# Reading a nanobody interface with an archaeal cupin

The target is a cupin domain-containing protein from Archaea, and the binder is a 120-residue nanobody, numbered sequentially along its chain.

Target sequence: MSHPKFIEKPWGHEEVLYETSDFIVLRMFIKRGEETSLHKHLNRDEYFIIVRGKGLLFLGKRKTPIKRGKMIHIRKGQEHLWIADEDLEIIEVTTPPLNDLVRIEDKYGRVKKSETNE

Starting nanobody: EVQLVESGGGLVQAGGSLRLSCAASGFTVSKHLMTWYRQAPGKEREWVAAITVRGTLLYADSVKGRFTISRDNSKNTVYLQMNSLKPEDTAVYYCNVNRRGRSYYGKEYWGQGTQVTVSS

Every structure and outcome here comes from computation, not from the bench.

At the start, the binder's Leu33, Trp47, Ala50 and Leu58 gather around Phe58 on a target strand. Binder Thr35, Asn96, Asn98 and Glu108 make polar contacts with target Lys63. CDR2 meets the target loop bearing Glu34 and Glu35, while CDR3 reaches target Asp85. Each round modifies the incumbent, the best design so far.

## Round 1: Tyr104 to Asp

What does this CDR3 substitution do to predicted binding?

Result: It strengthens, and Asp104 is carried forward.

The tyrosine rested against target Asp85, whereas the aspartate has no lasting partner. Binder Tyr105 also loses contact with target Ile83 and a backbone hydrogen bond to Asp85. These losses do not explain the gain.

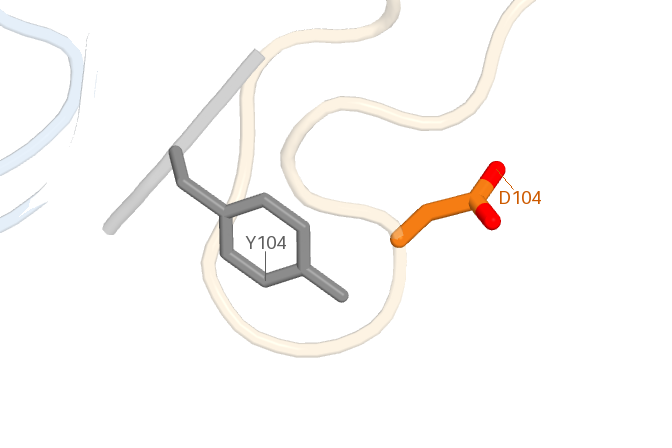
Tyr104 to Asp, with the old binder overlaid on the new pose and no target residue near enough to draw; close-ups show old side chains gray, new ones orange and target residues blue. In every panel, a dashed line is a polar contact in that particular model; the description keeps to bonds found in a majority of the models.

## Round 2: Tyr105 to Phe

Does removing this CDR3 hydroxyl compromise predicted binding?

Result: No, it roughly matches the incumbent, which stays.

In the incumbent, Tyr105 hydrogen-bonds to the backbone of target Gly55 and Ile66. Phenylalanine cannot, but still lies against target Lys54 and Asp85, suggesting those bonds are dispensable.

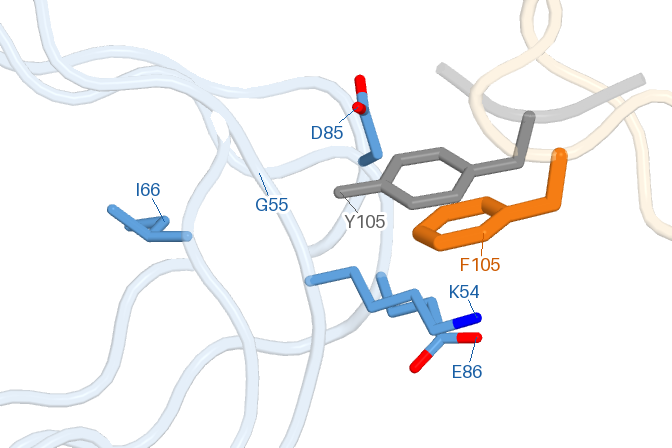
Tyr105 to Phe, with target Lys54, Gly55, Ile66, Asp85 and Glu86.

## Round 3: Arg100 to Trp

Going by predicted binding, would we regret ordering this CDR3 variant?

Result: Probably; it fares far worse.

Arginine only grazes target Gly33, Glu34, Ala84 and Asp85. With tryptophan, no reliable pose emerges. A bulky, rigid ring may fit poorly between these acidic loops.

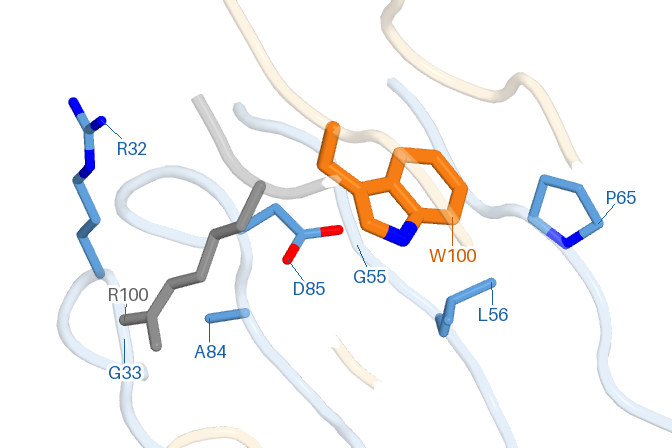
Arg100 to Trp, with target residues including Gly33, Ala84 and Asp85.

## Round 4: Leu58 to His

Suppose we introduce this histidine in CDR2. What happens to predicted binding?

Result: It decreases.

Leucine nestles against target Leu38 and Phe58. Histidine instead hydrogen-bonds to target Glu35 and touches Leu81, and the pose shifts. The new polar bond seems a poor trade for hydrophobic packing.

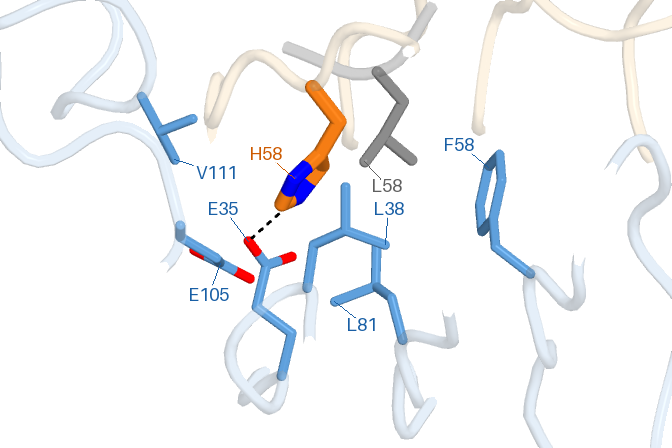
Leu58 to His, with target residues including Glu35, Leu38, Phe58 and Leu81.

## Round 5: Val53 to Thr

Does this CDR2 substitution improve predicted recognition?

Result: No, it is about the same, so valine stays.

Valine merely brushes target Glu35, and the similarly sized threonine makes no consistent contact. The position appears peripheral.

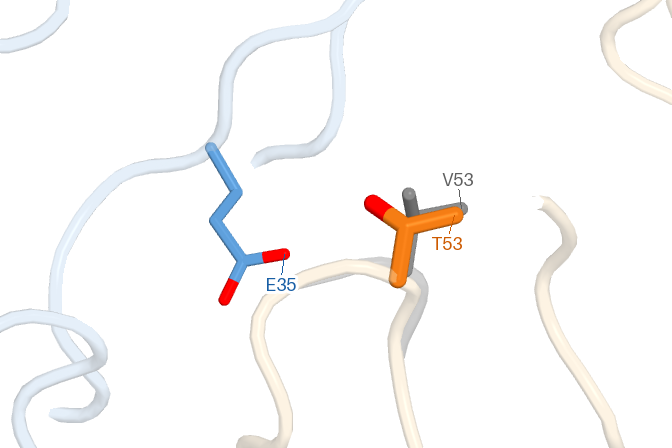
Val53 to Thr, with target Glu35.

## Round 6: Arg54 to Lys and Asn98 to His

What consequence does this pair have for predicted binding?

Result: It becomes stronger, and both substitutions join the incumbent.

In CDR2, lysine preserves arginine's salt bridge to target Glu34 and its packing on Glu35. In CDR3, histidine keeps asparagine's contact with target Leu56 but trades a hydrogen bond to Lys63 for packing and hydrogen bonding with Asp85. The pose shifts, and neither substitution can be credited alone.

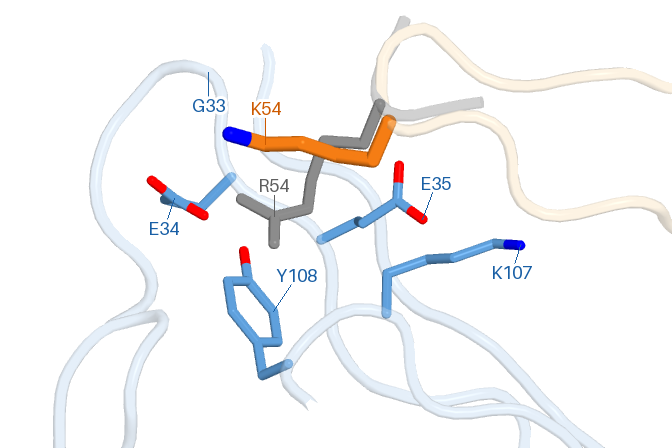
Arg54 to Lys, with target residues including Glu34 and Glu35.

## Round 7: Gly106 to Ala

Does adding a methyl group here in CDR3 compromise predicted binding?

Result: Yes, it does.

Glycine skims target Asp85. Alanine finds no stable contact, and binder Tyr105 comes away from target Asp85 and Glu86. The loop may need glycine's backbone freedom.

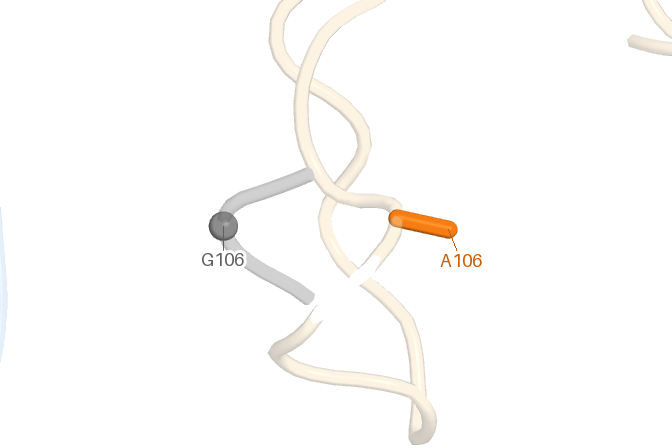
Gly106 to Ala, with the old binder overlaid on the new pose and no target residue near enough to draw.

## Round 8: Glu108 to Asn

Would we regret ordering this CDR3 substitution, as modelled?

Result: Probably; predicted binding gets worse.

Glutamate forms a salt bridge with target Lys63. The shorter, neutral asparagine hardly reaches that lysine, so the lost charge pairing is the likely cost.

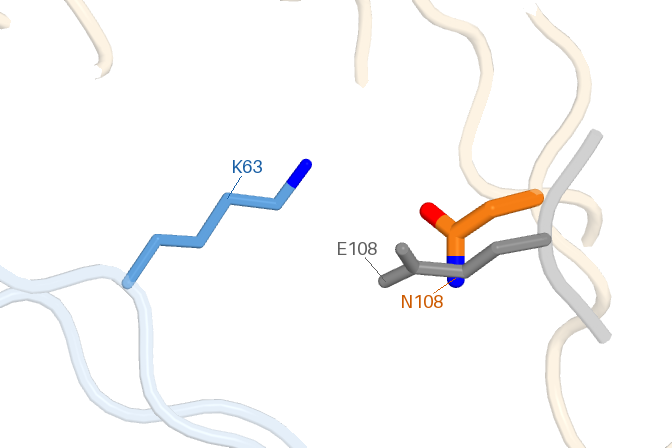
Glu108 to Asn, with target Lys63.

## Round 9: Leu33 to Phe

If we place this ring in CDR1, what happens to predicted binding?

Result: It falls.

Leucine sits against target Phe58 and Ile83. Phenylalanine keeps both and adds Leu56 and Lys63, but the pose moves. Binder Ala50 leaves target Phe58, and binder Tyr37 and Trp47 lose hydrogen bonds. The larger side chain seems to displace its neighbors.

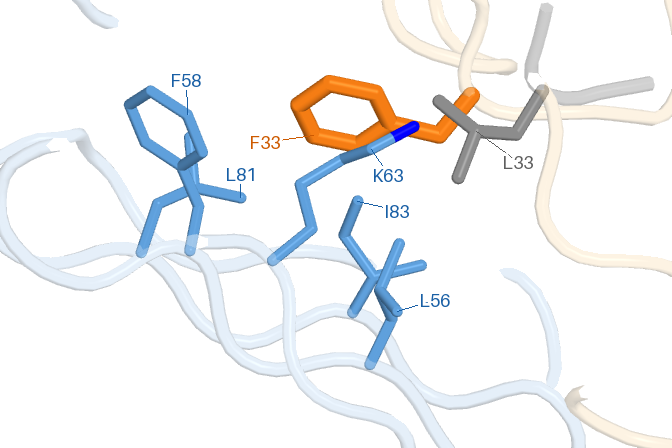
Leu33 to Phe, with target Leu56, Phe58, Lys63, Leu81 and Ile83.

## Round 10: Arg100 to Asn

Does this CDR3 substitution improve predicted recognition?

Result: No, it is essentially unaffected, and arginine stays.

Arg100 now forms a salt bridge with target Asp85 and a hydrogen bond to the Gly33 backbone. Asparagine only grazes Asp85, though CDR2 gains contacts with target Lys107 and Leu81. Charge appears optional here, so tryptophan's problem was more likely bulk.

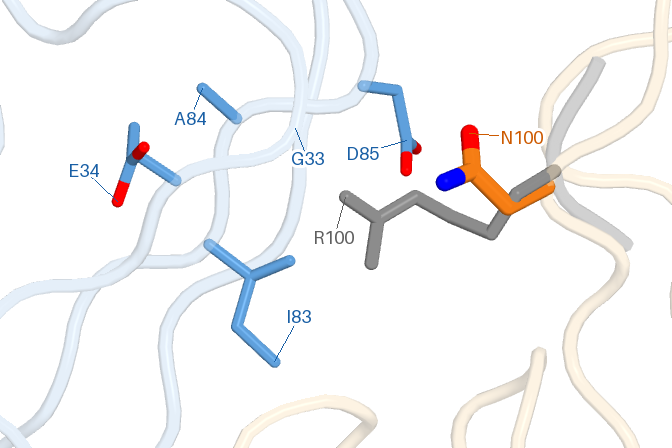
Arg100 to Asn, with target residues including Gly33 and Asp85.

## Round 11: Thr52 to Gln and Arg102 to Asn

What do these substitutions together do to predicted binding?

Result: It becomes much weaker.

Thr52 in CDR2 packs against and hydrogen-bonds to target Glu35, while Arg102 in CDR3 sits near the like-charged target Arg32. The variant has no dependable pose. A longer glutamine may spoil the Glu35 contact, but the two effects cannot be separated.

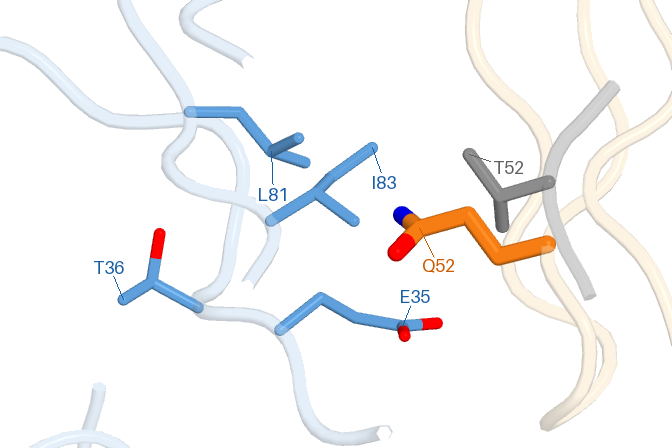
Thr52 to Gln, with target Glu35, Thr36, Leu81 and Ile83.

## Round 12: Gly106 to His

Does histidine at this CDR3 position compromise predicted binding?

Result: Yes, it falls behind the incumbent.

Glycine's light touch on target Asp85 disappears and the pose shifts. Binder Asp104 gains a salt bridge to target Lys54, but binder Arg100 and Tyr105 both lose Asp85. As with alanine, a side chain here may distort the loop.

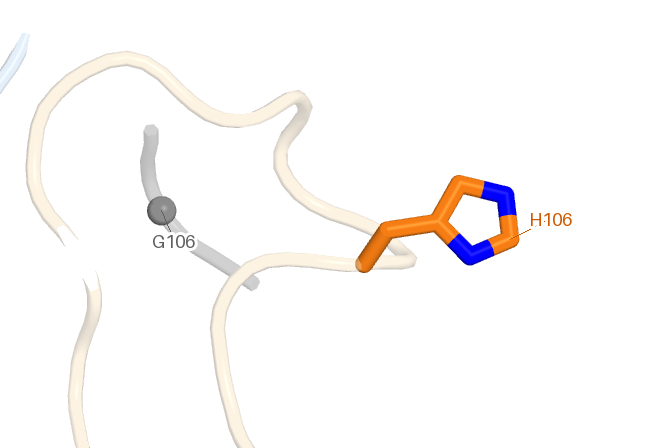
Gly106 to His, with the old binder overlaid on the new pose and no target residue near enough to draw.

## Round 13: Arg99 to Tyr

On predicted binding, is this CDR3 variant an order we would regret?

Result: No, it improves, and Tyr99 is carried forward.

Neither side chain holds a lasting contact with the target, so the contacts leave this gain unexplained.

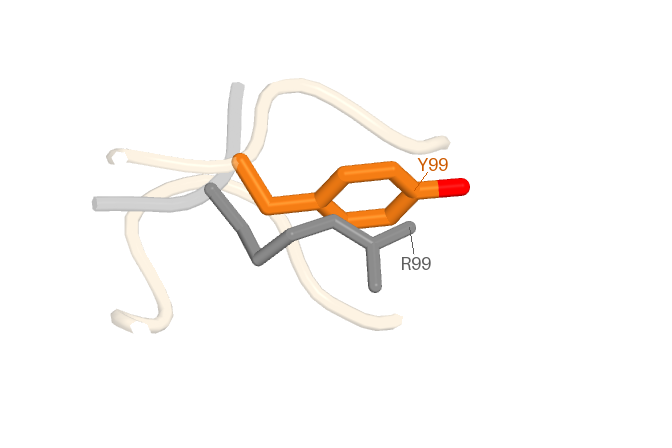
Arg99 to Tyr, with no target residue near enough to draw.

## Round 14: His98 to Ala

Suppose we trim this CDR3 side chain. What happens to predicted binding?

Result: It drops sharply.

Histidine lies against target Leu56 and Asp85, hydrogen-bonding to the latter. Alanine holds neither, and binder Leu33 also loses target Ile83. This suggests that histidine anchors the loop, though it does not settle the credit for round 6.

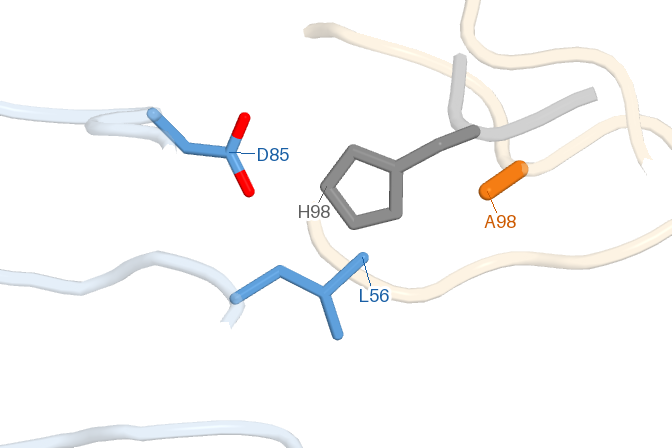
His98 to Ala, with target Leu56 and Asp85.

## Round 15: Thr35 to Asn and Tyr59 to His

Does this pair improve predicted recognition?

Result: No, it worsens greatly.

In CDR1, Thr35 hydrogen-bonds to target Lys63, which asparagine scarcely touches. In CDR2, Tyr59 rests on target Tyr108, whereas histidine only brushes Gly60. The pose shifts, and binder Asn96 also loses its bond to Lys63. Either substitution could be responsible.

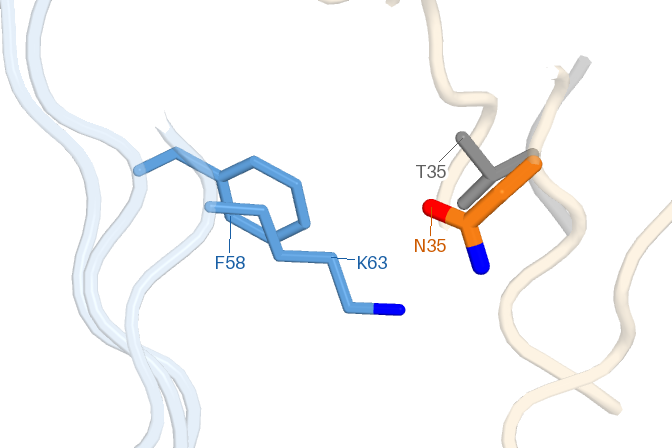
Thr35 to Asn, with target Phe58 and Lys63.

## Round 16: Gly106 to Ala

What consequence does this substitution have for predicted binding, now that binder Tyr99 is present?

Result: It becomes far weaker.

Glycine still just skims target Asp85, and the alanine variant yields no trustworthy pose. Losing so faint a contact seems insufficient, which again points to loop shape.

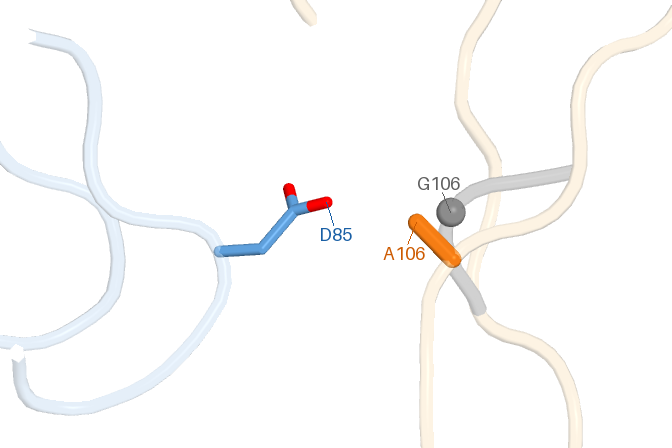
Gly106 to Ala, with target Asp85.

## Round 17: Asn96 to Leu

Does this CDR3 substitution compromise predicted binding?

Result: Yes, it weakens it.

Asparagine hydrogen-bonds to target Lys63. Leucine is similar in size but cannot accept that bond, and binder Thr35 loses its own bond to the lysine. Lys63 appears to prefer polar surroundings.

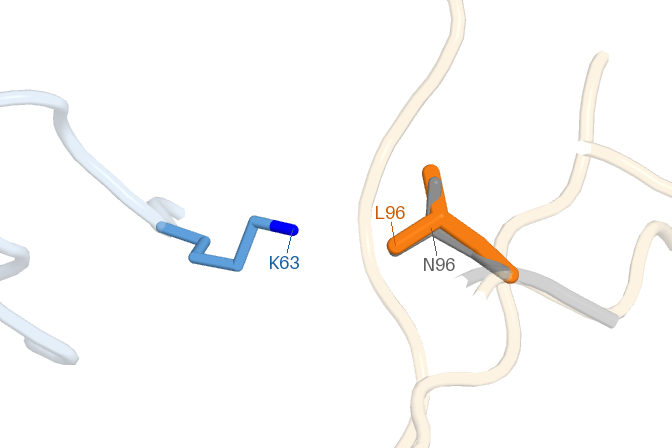
Asn96 to Leu, with target Lys63.

## Round 18: Tyr105 to Ala

Would we regret ordering this CDR3 variant, judging by the prediction?

Result: Not really; modelled binding is about unchanged, and the incumbent stays.

Tyrosine packs against target Asp85 and hydrogen-bonds to its backbone. Alanine hardly touches it, while the backbone of binder Gly101 gains a hydrogen bond to target Arg32. Like the hydroxyl earlier, the ring seems dispensable.

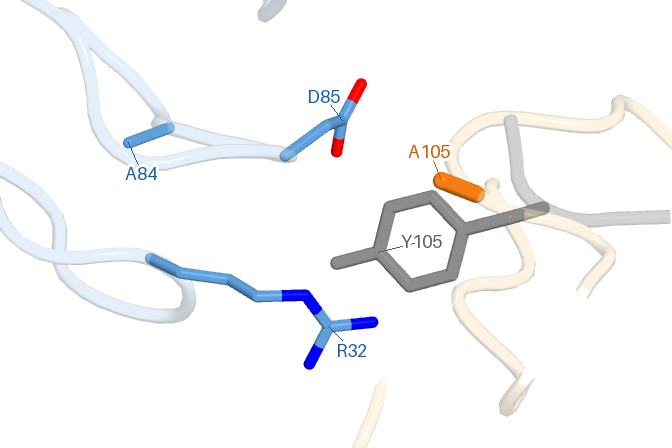
Tyr105 to Ala, with target Arg32, Ala84 and Asp85.

## The final design

The best design comes from round 13 and carries Arg54 to Lys, Asn98 to His, Arg99 to Tyr and Tyr104 to Asp. It is predicted to bind far better than the start, with a confidently modelled interface.

Final nanobody: EVQLVESGGGLVQAGGSLRLSCAASGFTVSKHLMTWYRQAPGKEREWVAAITVKGTLLYADSVKGRFTISRDNSKNTVYLQMNSLKPEDTAVYYCNVHYRGRSDYGKEYWGQGTQVTVSS

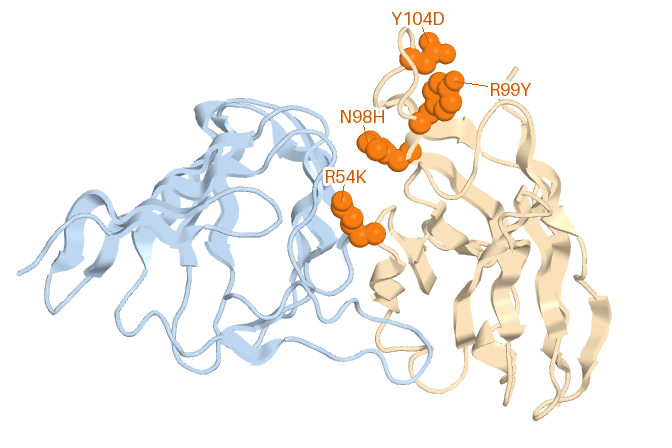
The final complex, target pale blue and binder pale orange, with side chains that differ from the start as orange spheres.

## What this target wants

The predictions favor moderately sized hydrophobic side chains around target Phe58, with binder Leu33 and Leu58 alongside Trp47 and Ala50. For target Lys63, they favor polar and acidic partners: binder Asn96 and Glu108, and probably Thr35. Binder His98 spans target Leu56 and Asp85. Binder Thr52, Lys54 and Thr56 supply hydrogen bonds and a positive charge to target Glu34 and Glu35, though their individual worth is untested.

Within CDR3, the predictions favor Gly106, Tyr99 and Asp104, despite their little or no direct contact. Binder positions 53 and 105 tolerate the substitutions tried, and position 100 accepts asparagine. The changes to avoid in the binder are bulky rings at 33 or 100, histidine at 58, trimming His98, any side chain at 106, and removing the partners of target Lys63 at 96 or 108.